Target, a carrier domain-containing protein from Streptomyces: MTLPADTLHRVTAIVAAVAQLPVEEITPDSRLVEDLDLDSLQVVEIAVRAEEELGAPVDDALLAEPETTVARCARVVHEASAEQART

Starting minibinder, 91 residues: SIPEILKDMAIKIYEIFLEFRKTGDTEKAEKDFDKSISKYSEELRKLSKEKFLKFIEELKKNPDDLLEQRVALLKFSEEFSEIIYELLGNN

Structure prediction before any mutation:
Amino acid sequence: MTLPADTLHRVTAIVAAVAQLPVEEITPDSRLVEDLDLDSLQVVEIAVRAEEELGAPVDDALLAEPETTVARCARVVHEASAEQART
Amino acid sequence: SIPEILKDMAIKIYEIFLEFRKTGDTEKAEKDFDKSISKYSEELRKLSKEKFLKFIEELKKNPDDLLEQRVALLKFSEEFSEIIYELLGNN
Repeated sequence: MTLPADTLHRVTAIVAAVAQLPVEEITPDSRLVEDLDLDSLQVVEIAVRAEEELGAPVDDALLAEPETTVARCARVVHEASAEQART
Repeated sequence: SIPEILKDMAIKIYEIFLEFRKTGDTEKAEKDFDKSISKYSEELRKLSKEKFLKFIEELKKNPDDLLEQRVALLKFSEEFSEIIYELLGNN
């Protein structure tokens, strides 16, 4: 599954802003909950910003799984954006 | 510690939000929130309950608008955090 670098960069920036971390401390393999210590409400904030900034209506429940990485988050966002663009 | 309190409360607040979206059961939501704050001071409970009730009213006003419901959730979360830091963080 191909993930555009632009989507990954923009999702990484959103995650960094929500986590209040420098973007360079975050990698595609960073896990939102387990590595970045984000709580469920911070995951909701990521979903809100993805919809506002990228037009990607993302279900925060999909992002809240403990294993979810930044890369997986970006794939979910990309797929939601692509689905929106087809309609 | 305050970060740990807020992390534990974030889980409970999110669970109450999800259940309320499914059921619309205001009484259950209030009961669950009251239980979650029951060990705190009367002042903390009163202030946080006032904000919680406004949050529930916002959810009822926007039953079909998930983005607005999430915005209301995040607003309540911020207000709750402020109350915790004000009342627990100074001592």

The site centres on a helical, hydrophobic patch formed by the target's L41, V44 and V48, bordered by S40 and acidic residues. The starting binder covers it with A10 and Y14 from helix 1 and L67, R70, L73 and L74 from helix 4. Its K7 and R70 form salt bridges with the target's D37 and D60, respectively.

All structures and binding effects here come from computed models of the complex, not from measurements. Each candidate is made from, and compared with, the best design so far, called the template.

## Candidate 1

What does V71K, in binder helix 4, do?

Prediction: The effect is positive. Valine has no steady contact with the target, whereas the longer, positively charged lysine forms a salt bridge with the target's E52. That pairing probably explains the gain, and V71K enters the template.

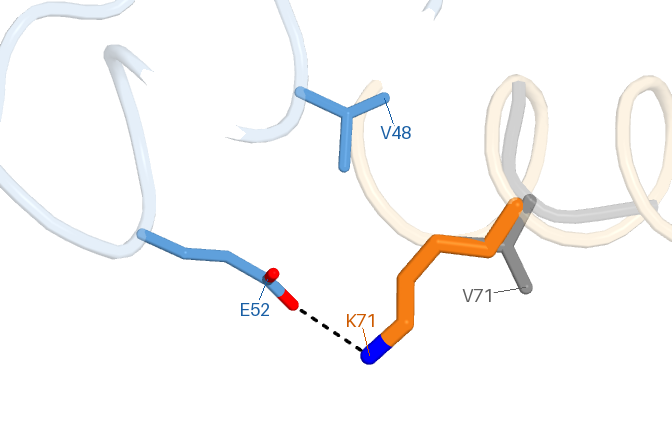
V71K, with the old side chain in gray, the new one in orange and the target's V48 and E52 in blue. These views use one predicted model apiece and draw its polar contacts as dashes; the text goes by what most predictions agree on, which may be fewer bonds.

## Candidate 2

How does I11N, in helix 1, fare?

Prediction: This mutation has a positive effect and is kept. Isoleucine makes no lasting contact, but asparagine hydrogen-bonds to both the backbone and the side chain of the target's S40. Its amide seems to suit a polar spot where a hydrocarbon cannot form such bonds.

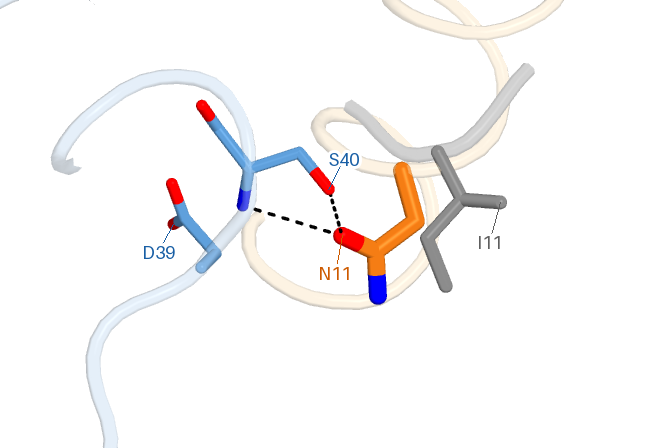
I11N beside the target's D39 and S40.

## Candidate 3

What follows from K71S?

Prediction: The effect is strongly negative, so K71 stays. The salt bridge to the target's E52 disappears, presumably because serine is short and uncharged. The binder's L67 also loses contact with the target's E51, which may add to the cost.

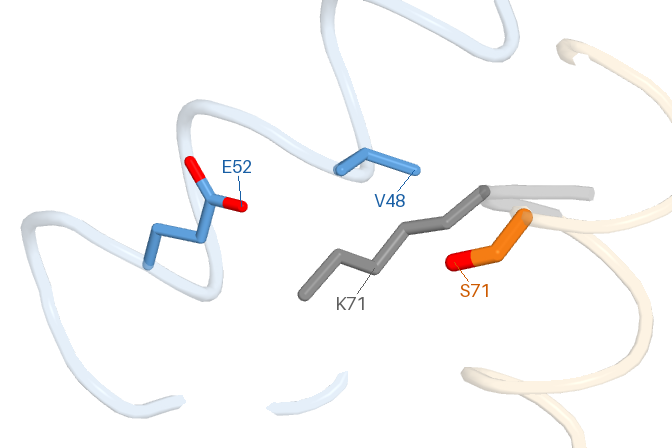
K71S with the target's V48 and E52.

## Candidate 4

What happens with K7R+A10G, both in helix 1?

Prediction: Together they have a negative effect and are not kept. Arginine retains the charge but loses the salt bridge to the target's D37 and only grazes D39. Alanine rests against the target's D39 and L41, while glycine hardly reaches L41. Either loss could be responsible.

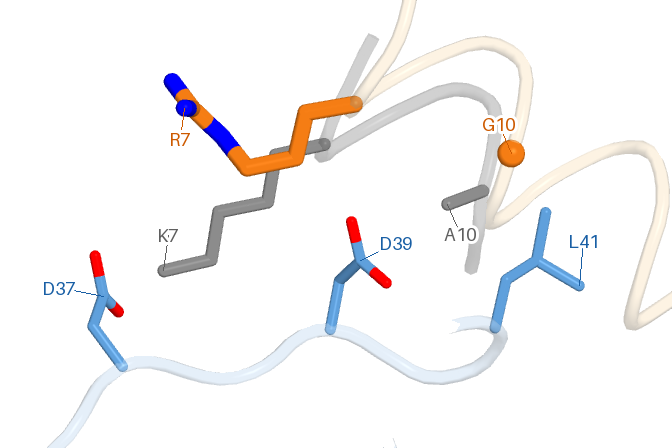
K7R+A10G near the target's D37, D39 and L41.

## Candidate 5

How does M9I+K22A, also in helix 1, compare with the template?

Prediction: The effect is negative, and the template stands. Neither position has a steady contact with the target before or after, so the contacts do not explain the result.

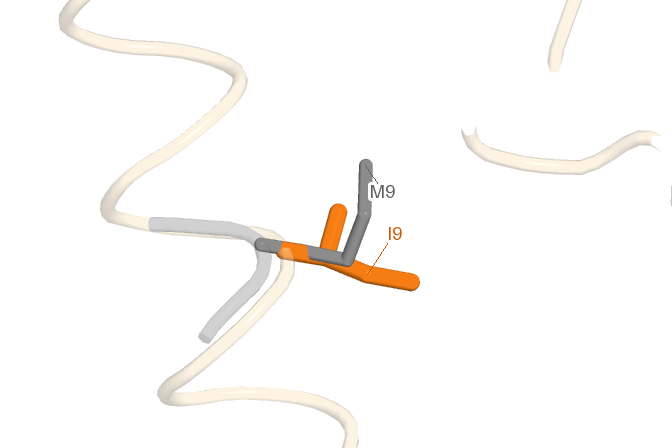
M9I, with no target residue close enough to be drawn.

## Candidate 6

What does R70I do in helix 4?

Prediction: A large negative effect rules it out. Isoleucine still lies against the target's V44 and V48, but cannot replace arginine's salt bridge to D60 or its hydrogen bond to the V58 backbone. The binder's Y14 also stops packing against the target's D60, and its L73 leaves V44. Position 70 appears to need a charged tip as well as a nonpolar stem.

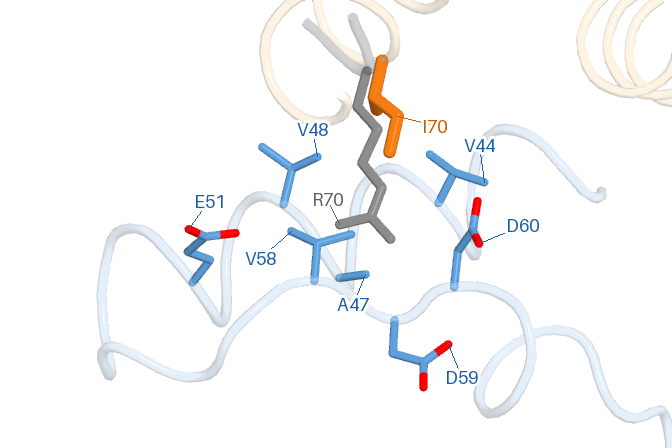
R70I among the target's V44, V48, V58 and D60.

## Candidate 7

What comes of K7L+L74I, which alters helices 1 and 4?

Prediction: The pair has a strongly negative effect and is dropped. L7 touches the target's D39, but the salt bridge to D37 is gone, as is the hydrogen bond from the binder's N11 to the S40 backbone. I74 keeps leucine's target partners, V44, E45 and V48. The lost polar bonds are a plausible cause, though isoleucine's different branching may matter too.

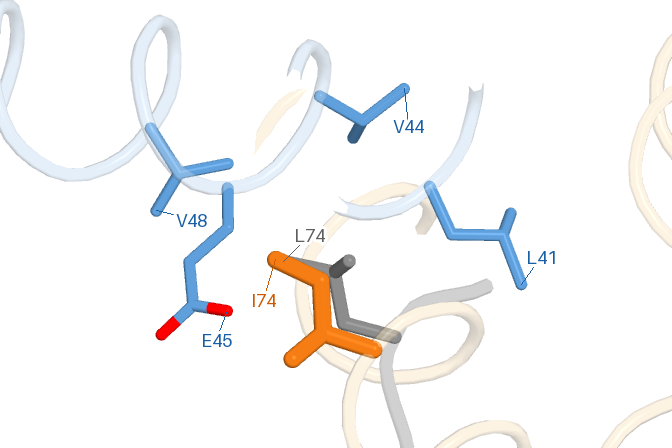
L74I against the target's L41, V44, E45 and V48.

## Candidate 8

How do the neighbouring mutations L73I+L74Y fare?

Prediction: Their effect is strongly negative, and both leucines stay. In the template, these helix 4 residues together cover the target's L41, V44, E45 and V48. The mutant cannot be placed reliably on the target, so its contacts are unknown. Tyrosine may be too bulky here, but its role cannot be separated from that of L73I.

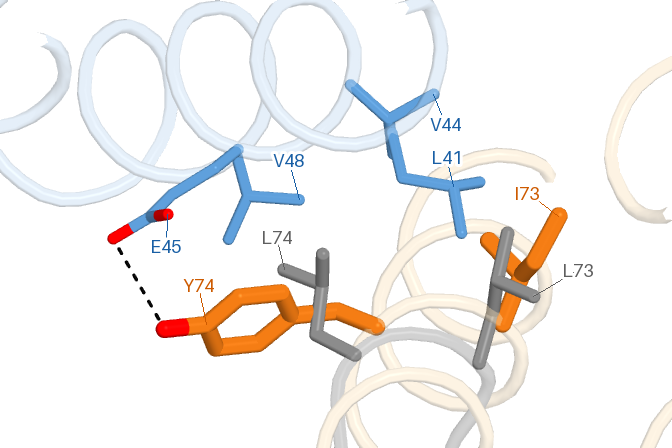
L73I+L74Y with the target's L41, V44, E45 and V48.

## Candidate 9

What does L74K do on its own?

Prediction: The effect is negative by a wide margin, so it is not carried forward. Lysine touches the target's E45 without forming a salt bridge, and gives up V44 and V48. The binder's Y14 also loses contact with the target's L41. A charged group seems a poor substitute for leucine over the two valines.

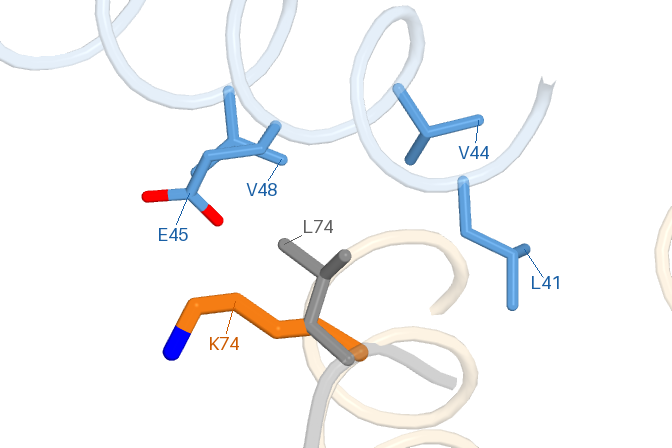
L74K facing the target's L41, V44, E45 and V48.

## Candidate 10

What is the result of A10K in helix 1?

Prediction: A negative effect leaves alanine in place. Lysine meets the same target residues, D39 and L41, and the binder's L74 gains contact with L41, so the contacts offer no clear cause. One possibility is that lysine brings a charge into the interface without a salt bridge to compensate.

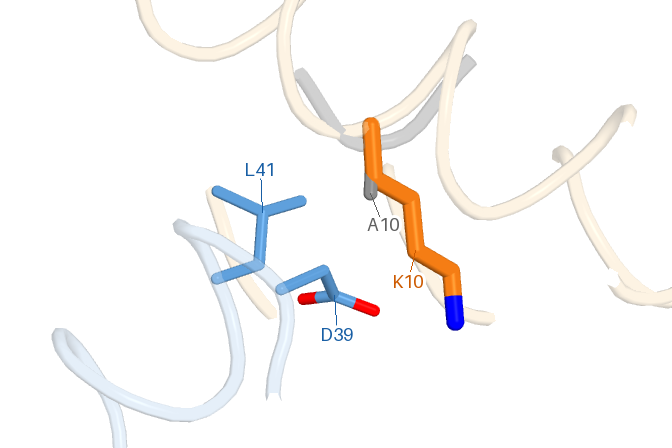
A10K next to the target's D39 and L41.

## Candidate 11

How does D64N, in a binder loop, affect the design?

Prediction: The effect is neutral, and the template keeps D64. Neither aspartate nor asparagine holds a contact with the target, which may be why removing this charge matters so little.

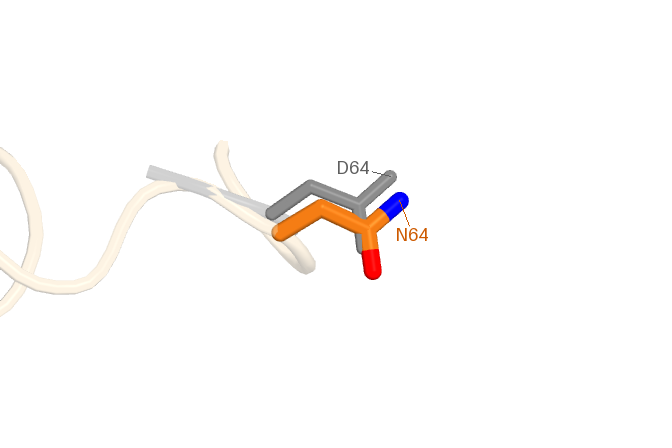
D64N, with no target residue near enough to show.

## Candidate 12

What happens with L74M?

Prediction: The effect is strongly negative, and L74 is retained. Methionine contacts the target's V44, E45 and V48 just as leucine does, so no lost partner accounts for the drop. Leucine's branched shape may fit more snugly than a flexible, unbranched chain, which would mean that hydrophobicity alone is not enough.

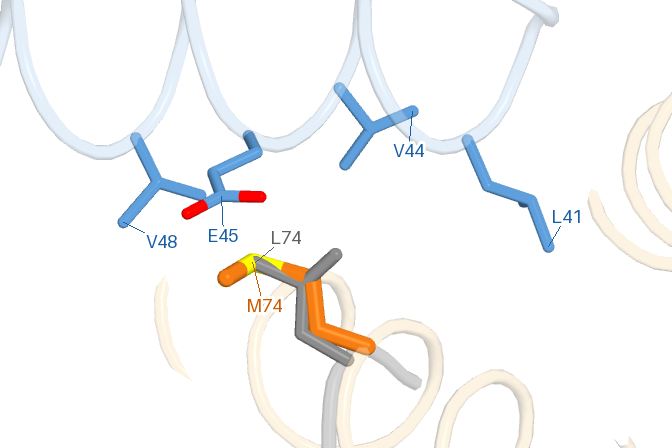
L74M over the target's L41, V44, E45 and V48.

## Candidate 13

How does A10L compare with the template?

Prediction: It has a large negative effect and is set aside. Leucine keeps contact with the target's L41 but loses D39. Meanwhile the binder's K7 comes against D39 and its S77 against L41. These shifts suggest that the branched side chain changes how the binder sits, and that added contacts need not mean a better fit.

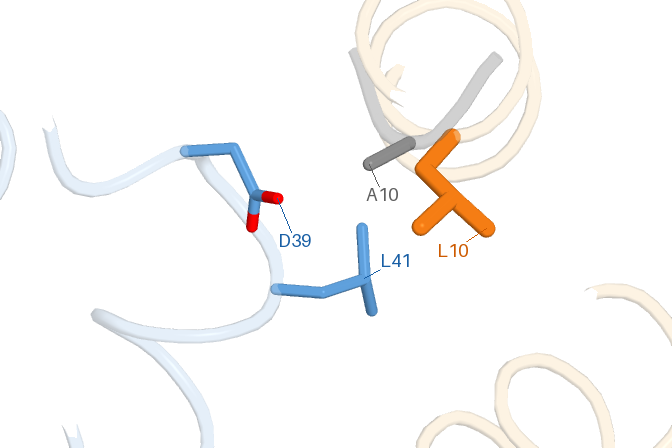
A10L alongside the target's D39 and L41.

## Candidate 14

What does A10E do at the same position?

Prediction: Its effect is strongly negative, so the template is unchanged. Glutamate still touches the target's L41, but puts a negative charge close to D39, where alanine packs without one. The binder's N11 also loses its hydrogen bond to the target's S40 backbone. Repulsion between the acids is a likely contributor.

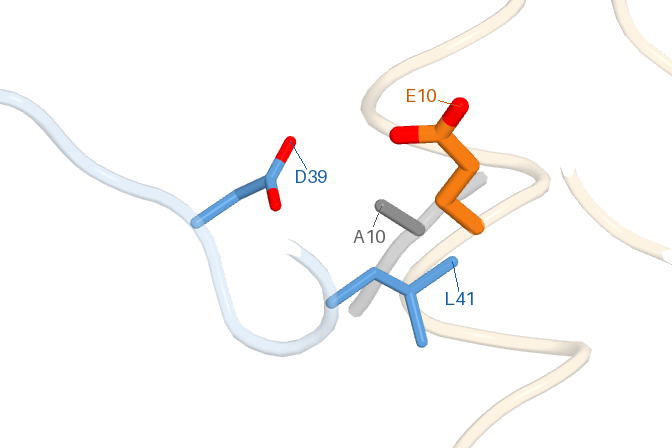
A10E near the target's D39 and L41.

## Candidate 15

What follows from I13F+R70K, in helices 1 and 4?

Prediction: The combined effect is positive, and both mutations join the template. I13 only brushes the target's L41, and F13 has no steady contact. Lysine preserves arginine's interactions with the target: packing against V44 and V48, a hydrogen bond to the V58 backbone and a salt bridge to D60. Elsewhere, the binder's L74 gains L41 while its L73 loses V44. A subtle repacking may help, but neither mutation can be credited alone.

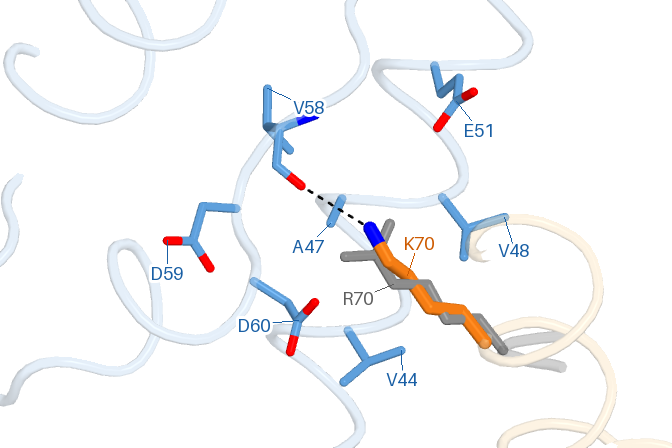
R70K among the target's V44, V48, V58 and D60.

## Candidate 16

How does A10R fare on this template?

Prediction: The effect is about neutral, and A10 stays. Arginine keeps alanine's contacts with the target's D39 and L41 and adds a salt bridge to D39. That bridge, which lysine does not form, may offset the cost of a larger side chain, although A10K and A10R are made on different templates.

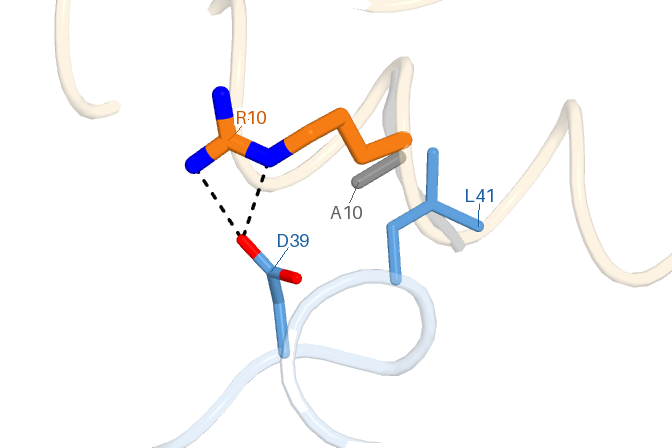
A10R with the target's D39 and L41.

## Candidate 17

What does K71R do in helix 4?

Prediction: There is essentially no effect, so K71 remains. Arginine preserves the salt bridge to the target's E52 and also packs against that residue, while the binder's L73 regains the target's V44. A positive charge that reaches E52 seems to be what counts, and either side chain supplies it.

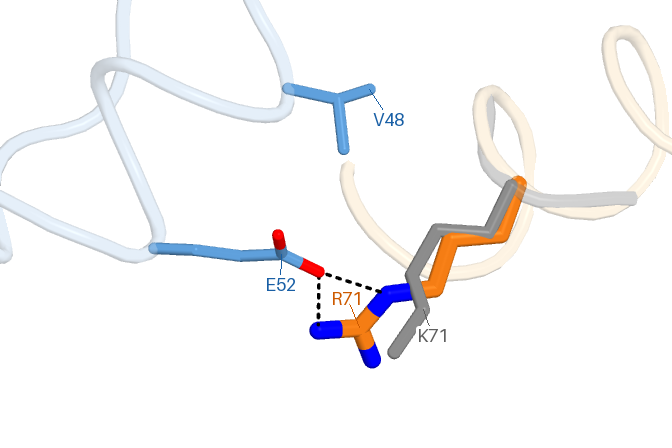
K71R beside the target's V48 and E52.

## The final design and what the target wants

The best design is candidate 15, which carries I11N+I13F+R70K+V71K. Relative to the start, the predicted effect on binding is strongly positive, and the interface is modelled with confidence.

Final sequence: SIPEILKDMANKFYEIFLEFRKTGDTEKAEKDFDKSISKYSEELRKLSKEKFLKFIEELKKNPDDLLEQKKALLKFSEEFSEIIYELLGNN

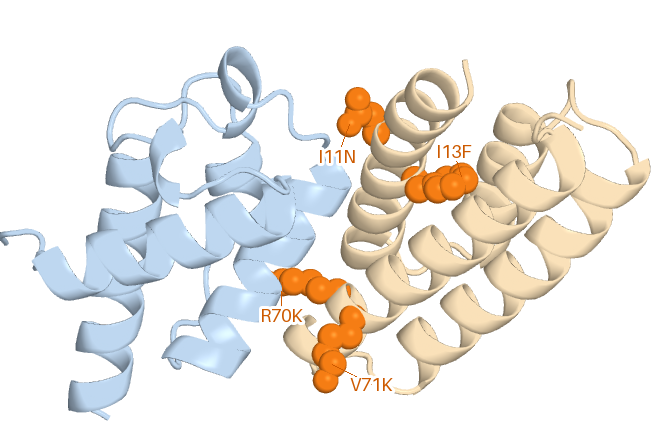
The whole final complex, with the target in pale blue, the binder in pale orange and the side chains that differ from the start as orange spheres.

The predictions favor a closely fitted hydrophobic centre, with the binder's Y14, L67, L73 and L74 covering the target's L41, V44 and V48. Leucine is preferred at position 74, where even methionine fares far worse. Hydrogen bonds flank this centre: the binder's N11 engages the target's S40, and its Y14 engages D60 and the A61 backbone.

Around the edge, the models favor long, positively charged side chains that reach the target's acids. The binder's K7 pairs with D37, K70 and R21 with D60, and K71 with E52. Lysine or arginine can serve at 70 and 71. The roles of Y14, R21 and L67 rest on modelled contacts alone, since no candidate changes them.

At binder position 10, the predictions favor alanine and tolerate arginine, but disfavor lysine and especially leucine or glutamate. They also argue against putting a charge at 74, or replacing the basic residues at 70 and 71 with side chains that cannot form their salt bridges.